# Antibody variants against an NYN domain-containing protein

Target, an NYN domain-containing protein from Candidatus Lokiarchaeota: MGQILDKKRMIIFCDHANIFHNIEELKIRINYSKLKEIFSENHHLIGFFIYMGIPDKILPKKRNFLNYLRAQGFIIQPKPIIISPTGIKKQKGVDVFIYKDIVELAEEDTYDKAVLISGDSDFLDVVRKLKELKKEIEIWSFKKSISRSLIEEAGYENVHYIDDILDEIKY

Starting antibody Fv, with heavy and light chains each numbered sequentially: VH: QVQLVQSGAEVKKPGSSVKVSCKASGYIFTYAIMHWVRQAPGQGLEWIGVIYPFNDYTAYNQKFKGRATITADKSTSTAYMELSSLRSEDTAVYYCARQPFLLQPGPRYIDVWGQGTLVTVSS VL: QIQLTQSPSSLSASVGDRVTITCSASSSVNVMYWYQQKPGKAPKAWIYKTSNLYSGVPSRFSGSGSGTDYTLTISSLQPEDFATYYCQQNRKNLYTFGGGTKVEIK

A model of the two together, with the target as the first chain:
Amino acid sequence: MGQILDKKRMIIFCDHANIFHNIEELKIRINYSKLKEIFSENHHLIGFFIYMGIPDKILPKKRNFLNYLRAQGFIIQPKPIIISPTGIKKQKGVDVFIYKDIVELAEEDTYDKAVLISGDSDFLDVVRKLKELKKEIEIWSFKKSISRSLIEEAGYENVHYIDDILDEIKY
Amino acid sequence: QVQLVQSGAEVKKPGSSVKVSCKASGYIFTYAIMHWVRQAPGQGLEWIGVIYPFNDYTAYNQKFKGRATITADKSTSTAYMELSSLRSEDTAVYYCARQPFLLQPGPRYIDVWGQGTLVTVSS
Amino acid sequence: QIQLTQSPSSLSASVGDRVTITCSASSSVNVMYWYQQKPGKAPKAWIYKTSNLYSGVPSRFSGSGSGTDYTLTISSLQPEDFATYYCQQNRKNLYTFGGGTKVEIK
């Protein structure tokens, strides 16, 4: 495999918690390999990053799923779990890790186009920063999970809905 | 501790090929990318190419077009660089070098180098 | 591919001197990296993303620049700073090194 001069280099940044709640509610299972194929069509895929919480003790079923994803070429980015003084476990800094990776990899000219799988308005600054860096961004989310402000900032033509491709990616 | 251990020195004749290995340890092999860089005696650093072990994407310095092949074996955490049609000007120390890509909030730059492999091309 | 031209190729300086090394790219790049190499050793990461010092690098070092023109500056040269410094860029996943600048004791 040599250089790909005419295809845009793409990285996919997936906030797994954002889509996980929706797929549980709909009682469906997502074929992540098919999702990767759809997103990377006509692009050179540099990486597919999946950001999810990884507890200290992982149940065998969850471990097997993560190993399956790694074997299929997905890159698991663990999110930190922080235990408060009261002992309540919280995931903190989710936005920070995704934000850091998107922006830093763009500044390093690692990709031409980002695909963000999240609808969270916390990513408004990402969209603005990528515009400054002259990088393309597509937003993918479930229709009910995406903020209006993120749609407006990214532009309607750059927002896509997982709802519209469910028949292609569900088991 | 992150380590990159390269195969030993080689003496080659012009026109032949060399394949240098780089065994990685101390990190998840697919979470970093691997560069190959050479340095001829008394000369500067010259980038040969890079491999992304997680998807086998490669990119090469145009100078080595058609002569260099970089591969990775995820099962052994080993990267390889093969250079064919050797010439005397290919005499150099060849380095593998790691660049973190994932999992750490820290900077993404080439941070760990192998010990180097001297390849001597002579009649 | 983007070519990097370092200037000067070598320089002689005294302890305490201010030293400036330049790196010019043949076309615009986003960021610049710098490495220090001493004889017989592999290069060490020195400055990343133009202006950020790698852990353990003394504060007398600084980096700056944008577009095609980048600099590494040593505000007050110390004996341990005598080495060769290389710039490096990575635009479009294609990497190049500058030719190096050798900093020698006067």
């Amino acid at each position: 495999m040599g250089q790909i001069l005419d295809k845009k280099r793409m990285i996919i940044f997936c906030d797994h918690a954002n889509i996980f709640h929706n797929i549980e509610e709909l009682k469906i299972r997502i074929n992540y390999s098919k999702l990767k194929e759809i997103f990377s069509e006509n692009h050179h895929l540099i990486g597919f990053f999946i950001y999810m919480g990884i507890p200290d003790k992982i149940l065998p079923k969850k471990r097997n799923f993560l190993n399956y994803l790694r074997a299929q070429g997905f890159i698991i980015q663990p999110k930190p779990i922080i235990i408060s003084p009261t002992g309540i476990k919280k995931q903190k800094g989710v936005d920070v890790f995704i934000y850091k990776d998107i922006v830093e990899l763009a500044e390093e000219d690692t990709y031409d186009k980002a695909v963000l799988i999240s609808g969270d308005s916390d990513f408004l600054d990402v969209v603005r920063k990528l515009k400054e860096l002259k990088k393309e961004i597509e937003i993918w989310s479930f229709k009910k999970s995406i903020s209006r402000s993120l749609i407006e900032e990214a532009g309607y033509e750059n927002v896509h809905y997982i709802d519209d491709i469910l028949d292609e990616i569900k088991y | 501790q992150v380590q990159l251990v390269q195969s030993g020195a080689e003496v080659k004749k012009p026109g032949s090929s060399v394949k240098v290995s780089c065994k990685a340890s101390g990190y998840i092999f697919t979470y970093a990318i691997m560069h190959w860089v050479r340095q001829a005696p008394g000369q500067g650093l010259e980038w040969i190419g890079v491999i992304y072990p997680f998807n086998d994407y490669t990119a090469y310095n145009q100078k080595f077009k058609g002569r260099a092949t970089i591969t990775a074996d995820k099962s052994t955490s080993t990267a390889y660089m093969e250079l064919s049609s050797l010439r005397s000007e290919d005499t150099a120390v060849y380095y593998c070098a790691r660049q973190p890509f994932l999992l750490q909030p820290g900077p993404r730059y080439i941070d760990v180098w192998g010990q180097g492999t001297l390849v001597t091309v002579s009649s | 591919q983007i070519q990097l031209t370092q200037s000067p190729s070598s320089l002689s300086a005294s302890v305490g001197d201010r030293v400036t090394i330049t790196c010019s790219a043949s076309s615009s790049v986003n960021v610049m990296y710098w490495y220090q190499q001493k004889p017989g050793k592999a290069p060490k990461a020195w400055i990343y993303k133009t202006s950020n010092l790698y852990s353990g690098v003394p504060s007398r070092f600084s980096g700056s620049g944008s577009g095609t023109d980048y600099t590494l500056t040593i505000s007050s040269l110390q004996p341990e700073d005598f080495a060769t410094y290389y710039c490096q860029q990575n635009r479009k996943n294609l990497y190049t090194f500058g030719g190096g600048t050798k900093v020698e004791i006067k």

All structures and binding effects here come from computational prediction rather than laboratory measurement.

## Variant 1

Q: Does lysine in place of heavy Arg108, in CDR-H3, improve on the starting design, our first reference?

A: No, predicted binding is poorer. Arginine salt-bridges target Glu104 and packs against Leu105 and Glu108, despite the target's nearby Lys100. Lysine keeps the charge but cannot be placed reliably, suggesting that arginine's broad, flat tip matters.

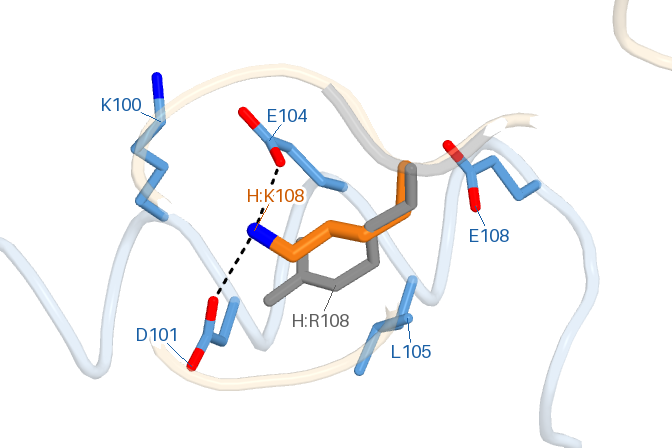
Lysine (orange) in place of heavy Arg108 (gray), with target residues in blue, including Glu104 and Glu108. The close-ups each come from a single predicted structure, whose polar contacts are dashed; the text counts only contacts that most of the models share.

## Variant 2

Q: Is the target bound less tightly with phenylalanine in place of both heavy Arg108 and light Arg91?

A: Yes, less tightly, by prediction. Light Arg91, in CDR-L3, pairs with target Asp109, and phenylalanine can replace neither arginine's salt bridge. The new geometry is uncertain, and neither edit can be blamed alone.

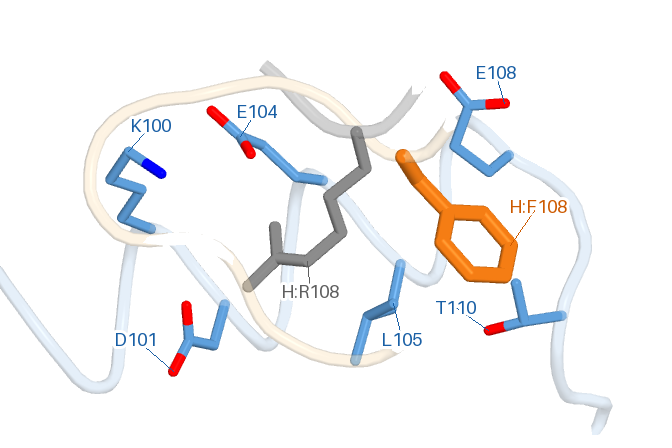
Phenylalanine in place of heavy Arg108, with target Glu104, Leu105 and Glu108.

## Variant 3

Q: How does aspartate in place of heavy Tyr31, in CDR-H1, rank?

A: Below the reference in predicted binding. Tyrosine only grazes target Arg70, Ile75 and Ile76. A charge may suit those isoleucines poorly, though no dependable structure confirms this.

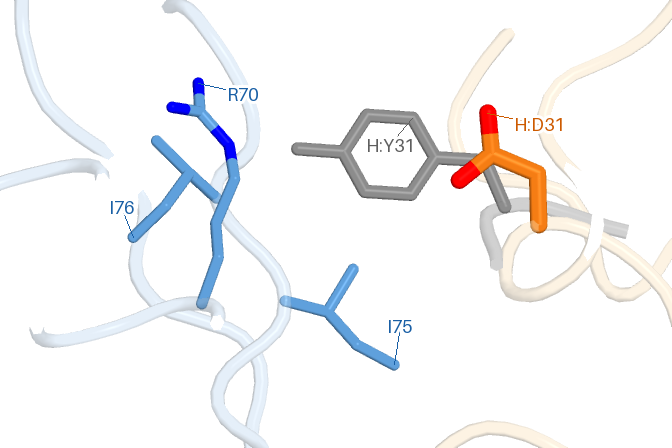
Aspartate in place of heavy Tyr31, with target Arg70, Ile75 and Ile76.

## Variant 4

Q: Is the binder better with asparagine in place of heavy Leu103 and serine in place of light Asn90?

A: No, it is predicted to be poorer. The CDR-H3 leucine rests on target Gln77, while the CDR-L3 asparagine brushes target Glu108 and Asp109. Lost leucine packing is plausible, but the edits come together and their contacts are unresolved.

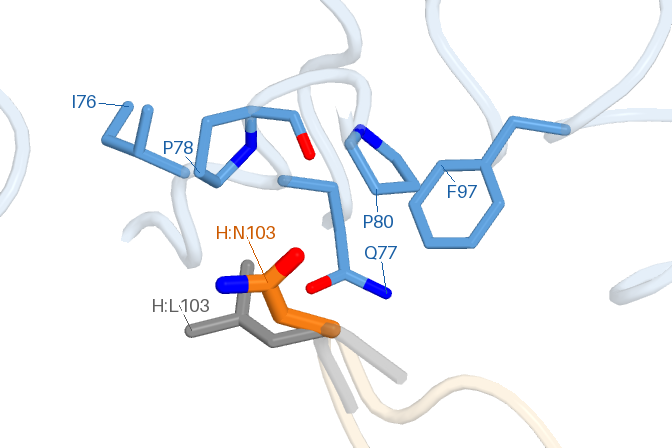
Asparagine in place of heavy Leu103, with target Gln77, Pro78 and Phe97.

## Variant 5

Q: Does binding loosen with isoleucine in place of heavy Tyr57, in CDR-H2?

A: Yes, modelled binding weakens. Tyrosine lies against target His44 and Ile46. Shorter, branched isoleucine may cover this loop less well, although its placement is uncertain.

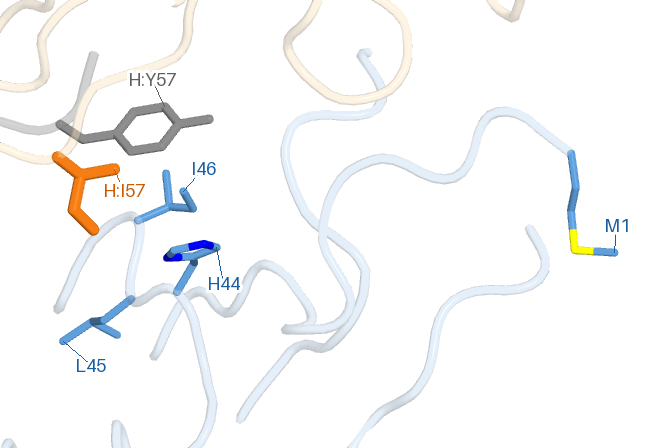
Isoleucine in place of heavy Tyr57, with target His44 and Ile46.

## Variant 6

Q: Where does serine in place of heavy Asn55, in CDR-H2, rank?

A: Above the reference in computed binding, so it is carried forward. Asparagine hydrogen-bonds to the backbone of target Leu45 and Ile46; serine keeps the Leu45 bond. Its smaller size may let neighbours settle: heavy Thr30 and Phe54 gain packing against target Gly73 and Phe48, respectively.

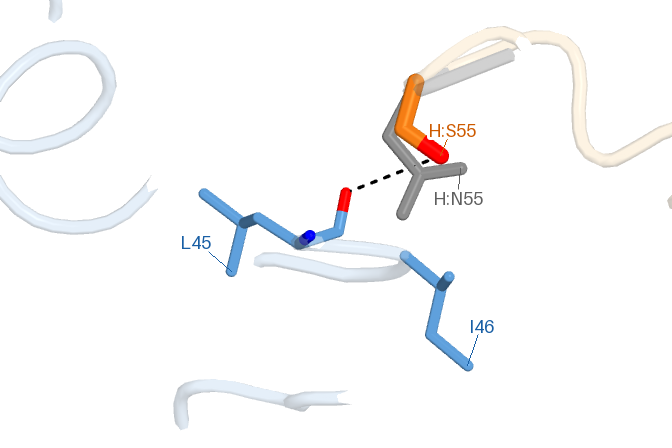
Serine in place of heavy Asn55, with target Leu45 and Ile46, the old binder overlaid on the new pose.

## Variant 7

Q: Does leucine in place of heavy Gln104, in CDR-H3, make a better binder?

A: Yes, by prediction, and it becomes the reference. Glutamine skims target Gln77, Lys100 and Asp101, whereas leucine makes no lasting contact. The binder shifts: heavy Phe101 gains target Leu105, while heavy Tyr31 loses target Ile75 and Ile76. Any benefit therefore seems indirect.

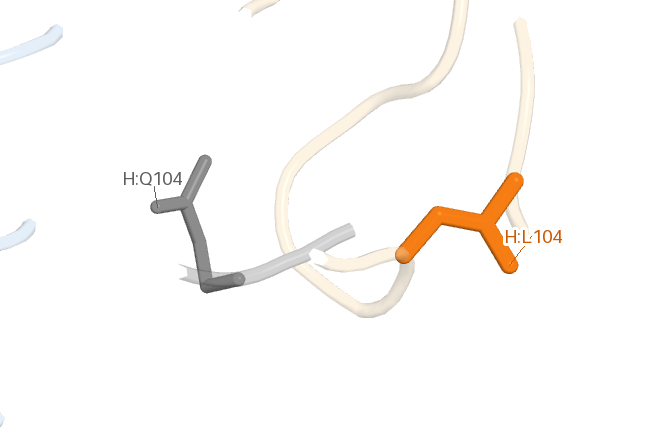
Leucine in place of heavy Gln104, the old binder overlaid on the new pose.

## Variant 8

Q: Is the target held less tightly with glycine in place of heavy Leu102, in CDR-H3?

A: No, about equally tightly in the model, and the reference stays. Leucine's packing against target Phe49, Asp101 and Leu105 gives way to faint contacts. Heavy Tyr31 may compensate by engaging target Arg70, Ile75 and Ile76.

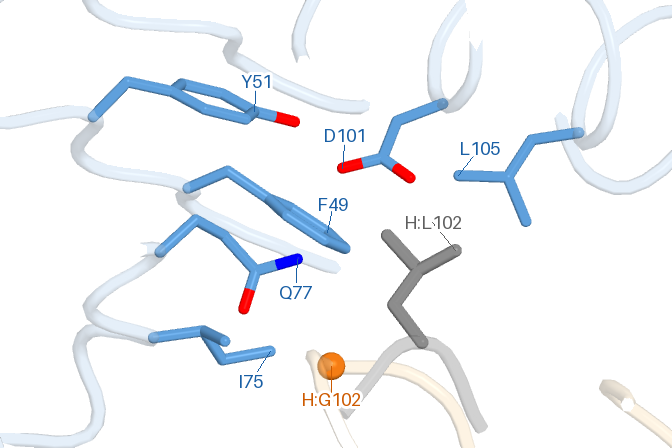
Glycine in place of heavy Leu102, with target Phe49, Asp101 and Leu105.

## Variant 9

Q: How does glycine in place of heavy Phe54, in CDR-H2, rank?

A: Above the reference in predicted binding, and the edit is kept. The ring packs against target Gly47 and Ile75; glycine merely brushes Gln72 and Gly73. Removing bulk may favor heavy Tyr31, which gains packing with target Ile75 and hydrogen bonds to Arg70 and the Ile76 backbone.

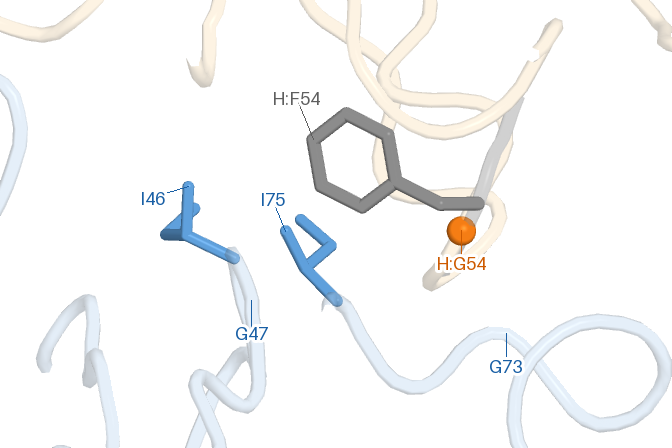
Glycine in place of heavy Phe54, with target Gly47, Gly73 and Ile75.

## Variant 10

Q: Is the binder better with leucine in place of heavy Arg108?

A: No, it is expected to be poorer. Leucine still contacts target Glu108, but forfeits arginine's salt bridges to Asp101 and Glu104 and its packing against Leu105. This acidic helix appears to prefer arginine's combination of charge and shape.

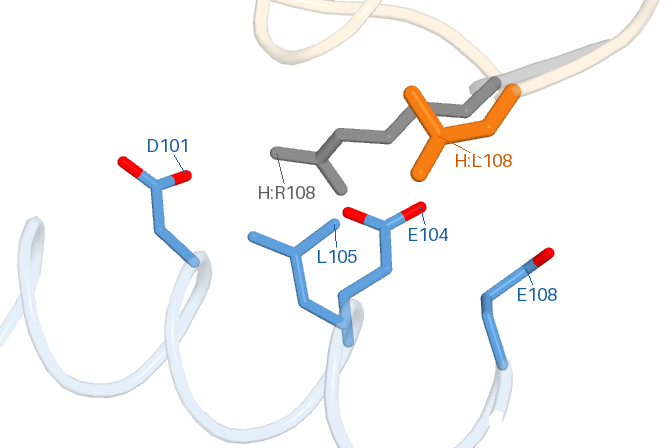
Leucine in place of heavy Arg108, with target Asp101, Glu104 and Glu108.

## Variant 11

Q: Does binding weaken with tyrosine in place of light Asn93, in CDR-L3?

A: Yes, predicted binding is far weaker. Asparagine hydrogen-bonds to target Arg9 and the Thr110 backbone. Tyrosine only packs against Arg9 and Asp109, and light Asn30 loses its bond to the target's Glu107 backbone. Bulk seems a poor substitute for these polar contacts.

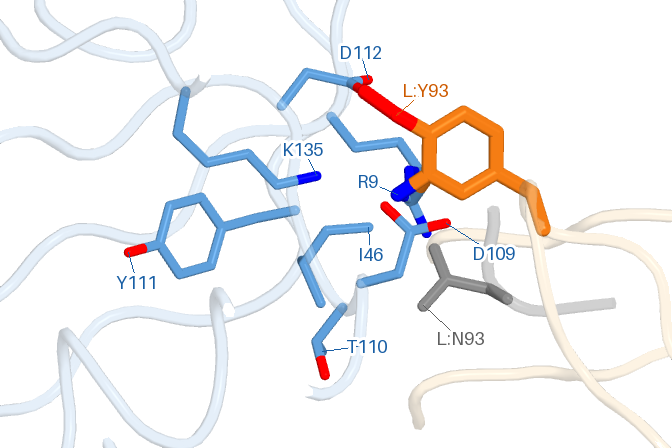
Tyrosine in place of light Asn93, with target Arg9, Asp109 and Thr110.

## Variant 12

Q: Where does glutamine in place of heavy Leu104 rank?

A: About level with the reference in computed binding, so leucine stays. Leucine now lies against target Gln77 and Phe97, and glutamine retains the Phe97 contact. Leucine's earlier advantage apparently depends on the surrounding design.

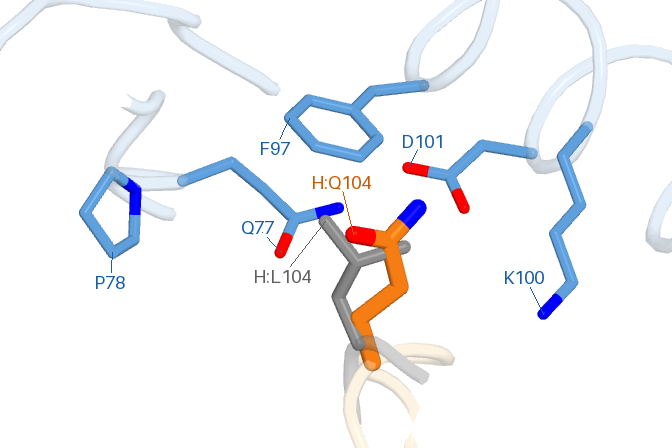
Glutamine in place of heavy Leu104, with target Gln77 and Phe97.

## Variant 13

Q: Does glutamine in place of light Asn93 improve the binder?

A: No, modelled binding is poorer. Asparagine's hydrogen bonds give way to glancing contact with target Arg9, Asp109 and Thr110. The extra methylene may make the same amide harder to accommodate.

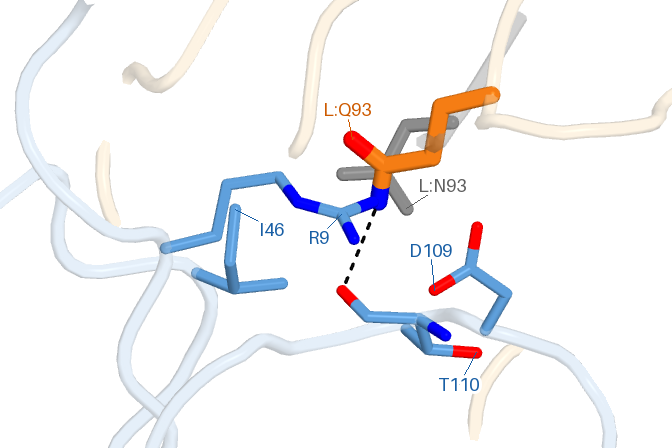
Glutamine in place of light Asn93, with target Arg9, Asp109 and Thr110.

## Variant 14

Q: Is binding looser with arginine in place of heavy Tyr52 and phenylalanine in place of heavy Tyr57?

A: Yes, far looser, by prediction. Both CDR-H2 tyrosines press against target Ile46, the first also reaching Thr110 and the second His44. A charge beside Ile46 could be costly, but no reliable arrangement emerges and neither edit is tested alone.

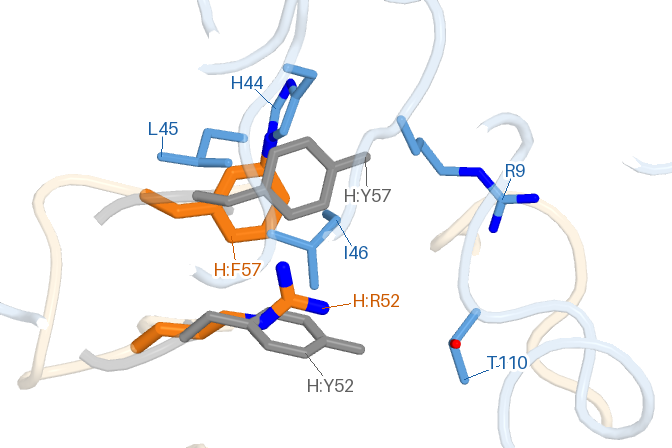
Arginine and phenylalanine in place of heavy Tyr52 and Tyr57, with target His44, Ile46 and Thr110.

## Variant 15

Q: How does phenylalanine in place of heavy Tyr52, with glycine in place of heavy Leu102, rank?

A: Above the reference in predicted binding, and both edits are kept. Phenylalanine preserves packing against target Ile46 and Thr110. Glycine surrenders most contact with target Phe49, Ile75 and Gln77, but its flexibility may permit the new hydrogen bond from heavy Leu103's backbone to target Gln77. Glycine alone is neutral in an earlier background, so credit stays with the pair.

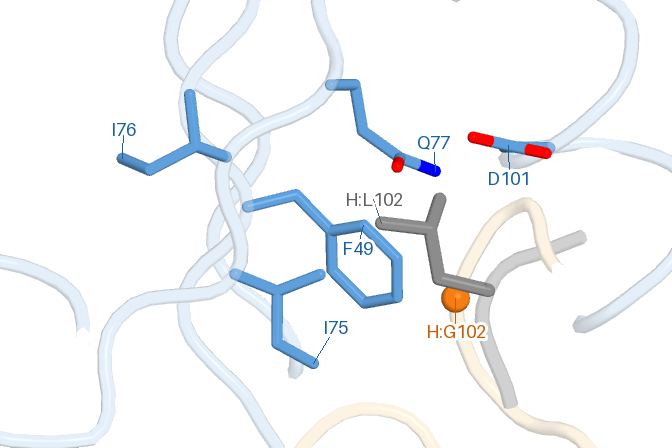
Glycine in place of heavy Leu102, with target Phe49, Ile75 and Gln77.

## Variant 16

Q: In this reference, does glutamine in place of light Asn93 make a better binder?

A: No, it is again predicted to be poorer. Glutamine keeps asparagine's packing and backbone bond with target Thr110 and adds a bond to Arg9, while light Asn90 loses its bond to the target's Glu108 backbone. These contacts do not clearly explain the decline.

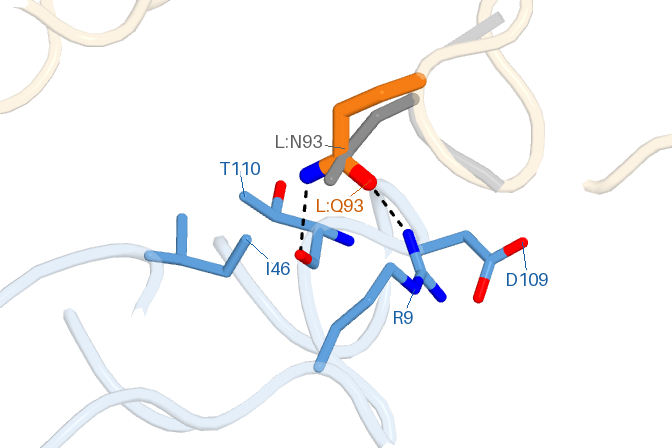
Glutamine in place of light Asn93, with target Arg9 and Thr110.

## What this target wants from a binder

The best design is variant 15, carrying heavy Phe52, Gly54, Ser55, Gly102 and Leu104. It has a confidently modelled interface and is predicted to bind far better than the start.

Its sequence: VH: QVQLVQSGAEVKKPGSSVKVSCKASGYIFTYAIMHWVRQAPGQGLEWIGVIFPGSDYTAYNQKFKGRATITADKSTSTAYMELSSLRSEDTAVYYCARQPFGLLPGPRYIDVWGQGTLVTVSS VL: QIQLTQSPSSLSASVGDRVTITCSASSSVNVMYWYQQKPGKAPKAWIYKTSNLYSGVPSRFSGSGSGTDYTLTISSLQPEDFATYYCQQNRKNLYTFGGGTKVEIK

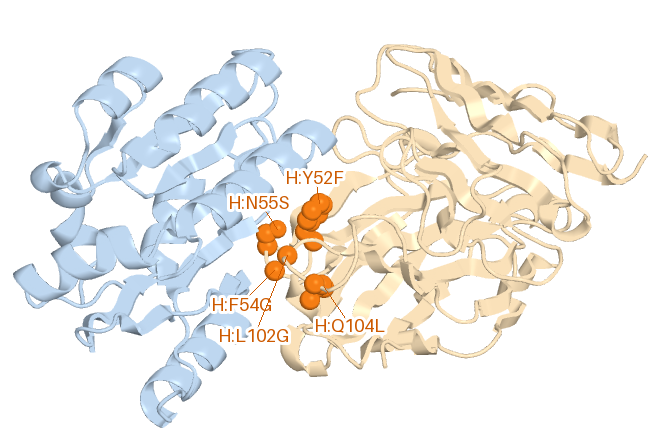
The final complex, with the target pale blue, the binder pale orange and side chains differing from the start as orange spheres.

The predictions favor aromatic rings at heavy 52 and 57 around target Ile46, and tyrosine at heavy 31 beside target Arg70, Ile75 and Ile76. Heavy Phe101, never varied, covers a hydrophobic patch including target Ile46, Phe49 and Leu105. Small residues suit heavy 54 and 55, with serine bonding to the target backbone. Heavy 102 tolerates glycine, and heavy 104 accepts leucine or, in a later background, glutamine.

Along the target's acidic helix and the following loop, they favor arginine at heavy 108 and compact asparagine at light 93, alongside light Arg91's salt bridge to target Asp109.

They argue against lysine or leucine at heavy 108, larger residues at light 93, aspartate at heavy 31 and isoleucine at heavy 57. Arginine at heavy 52, asparagine at heavy 103 and phenylalanine at light 91 are also suspect, though each appears only in a paired edit.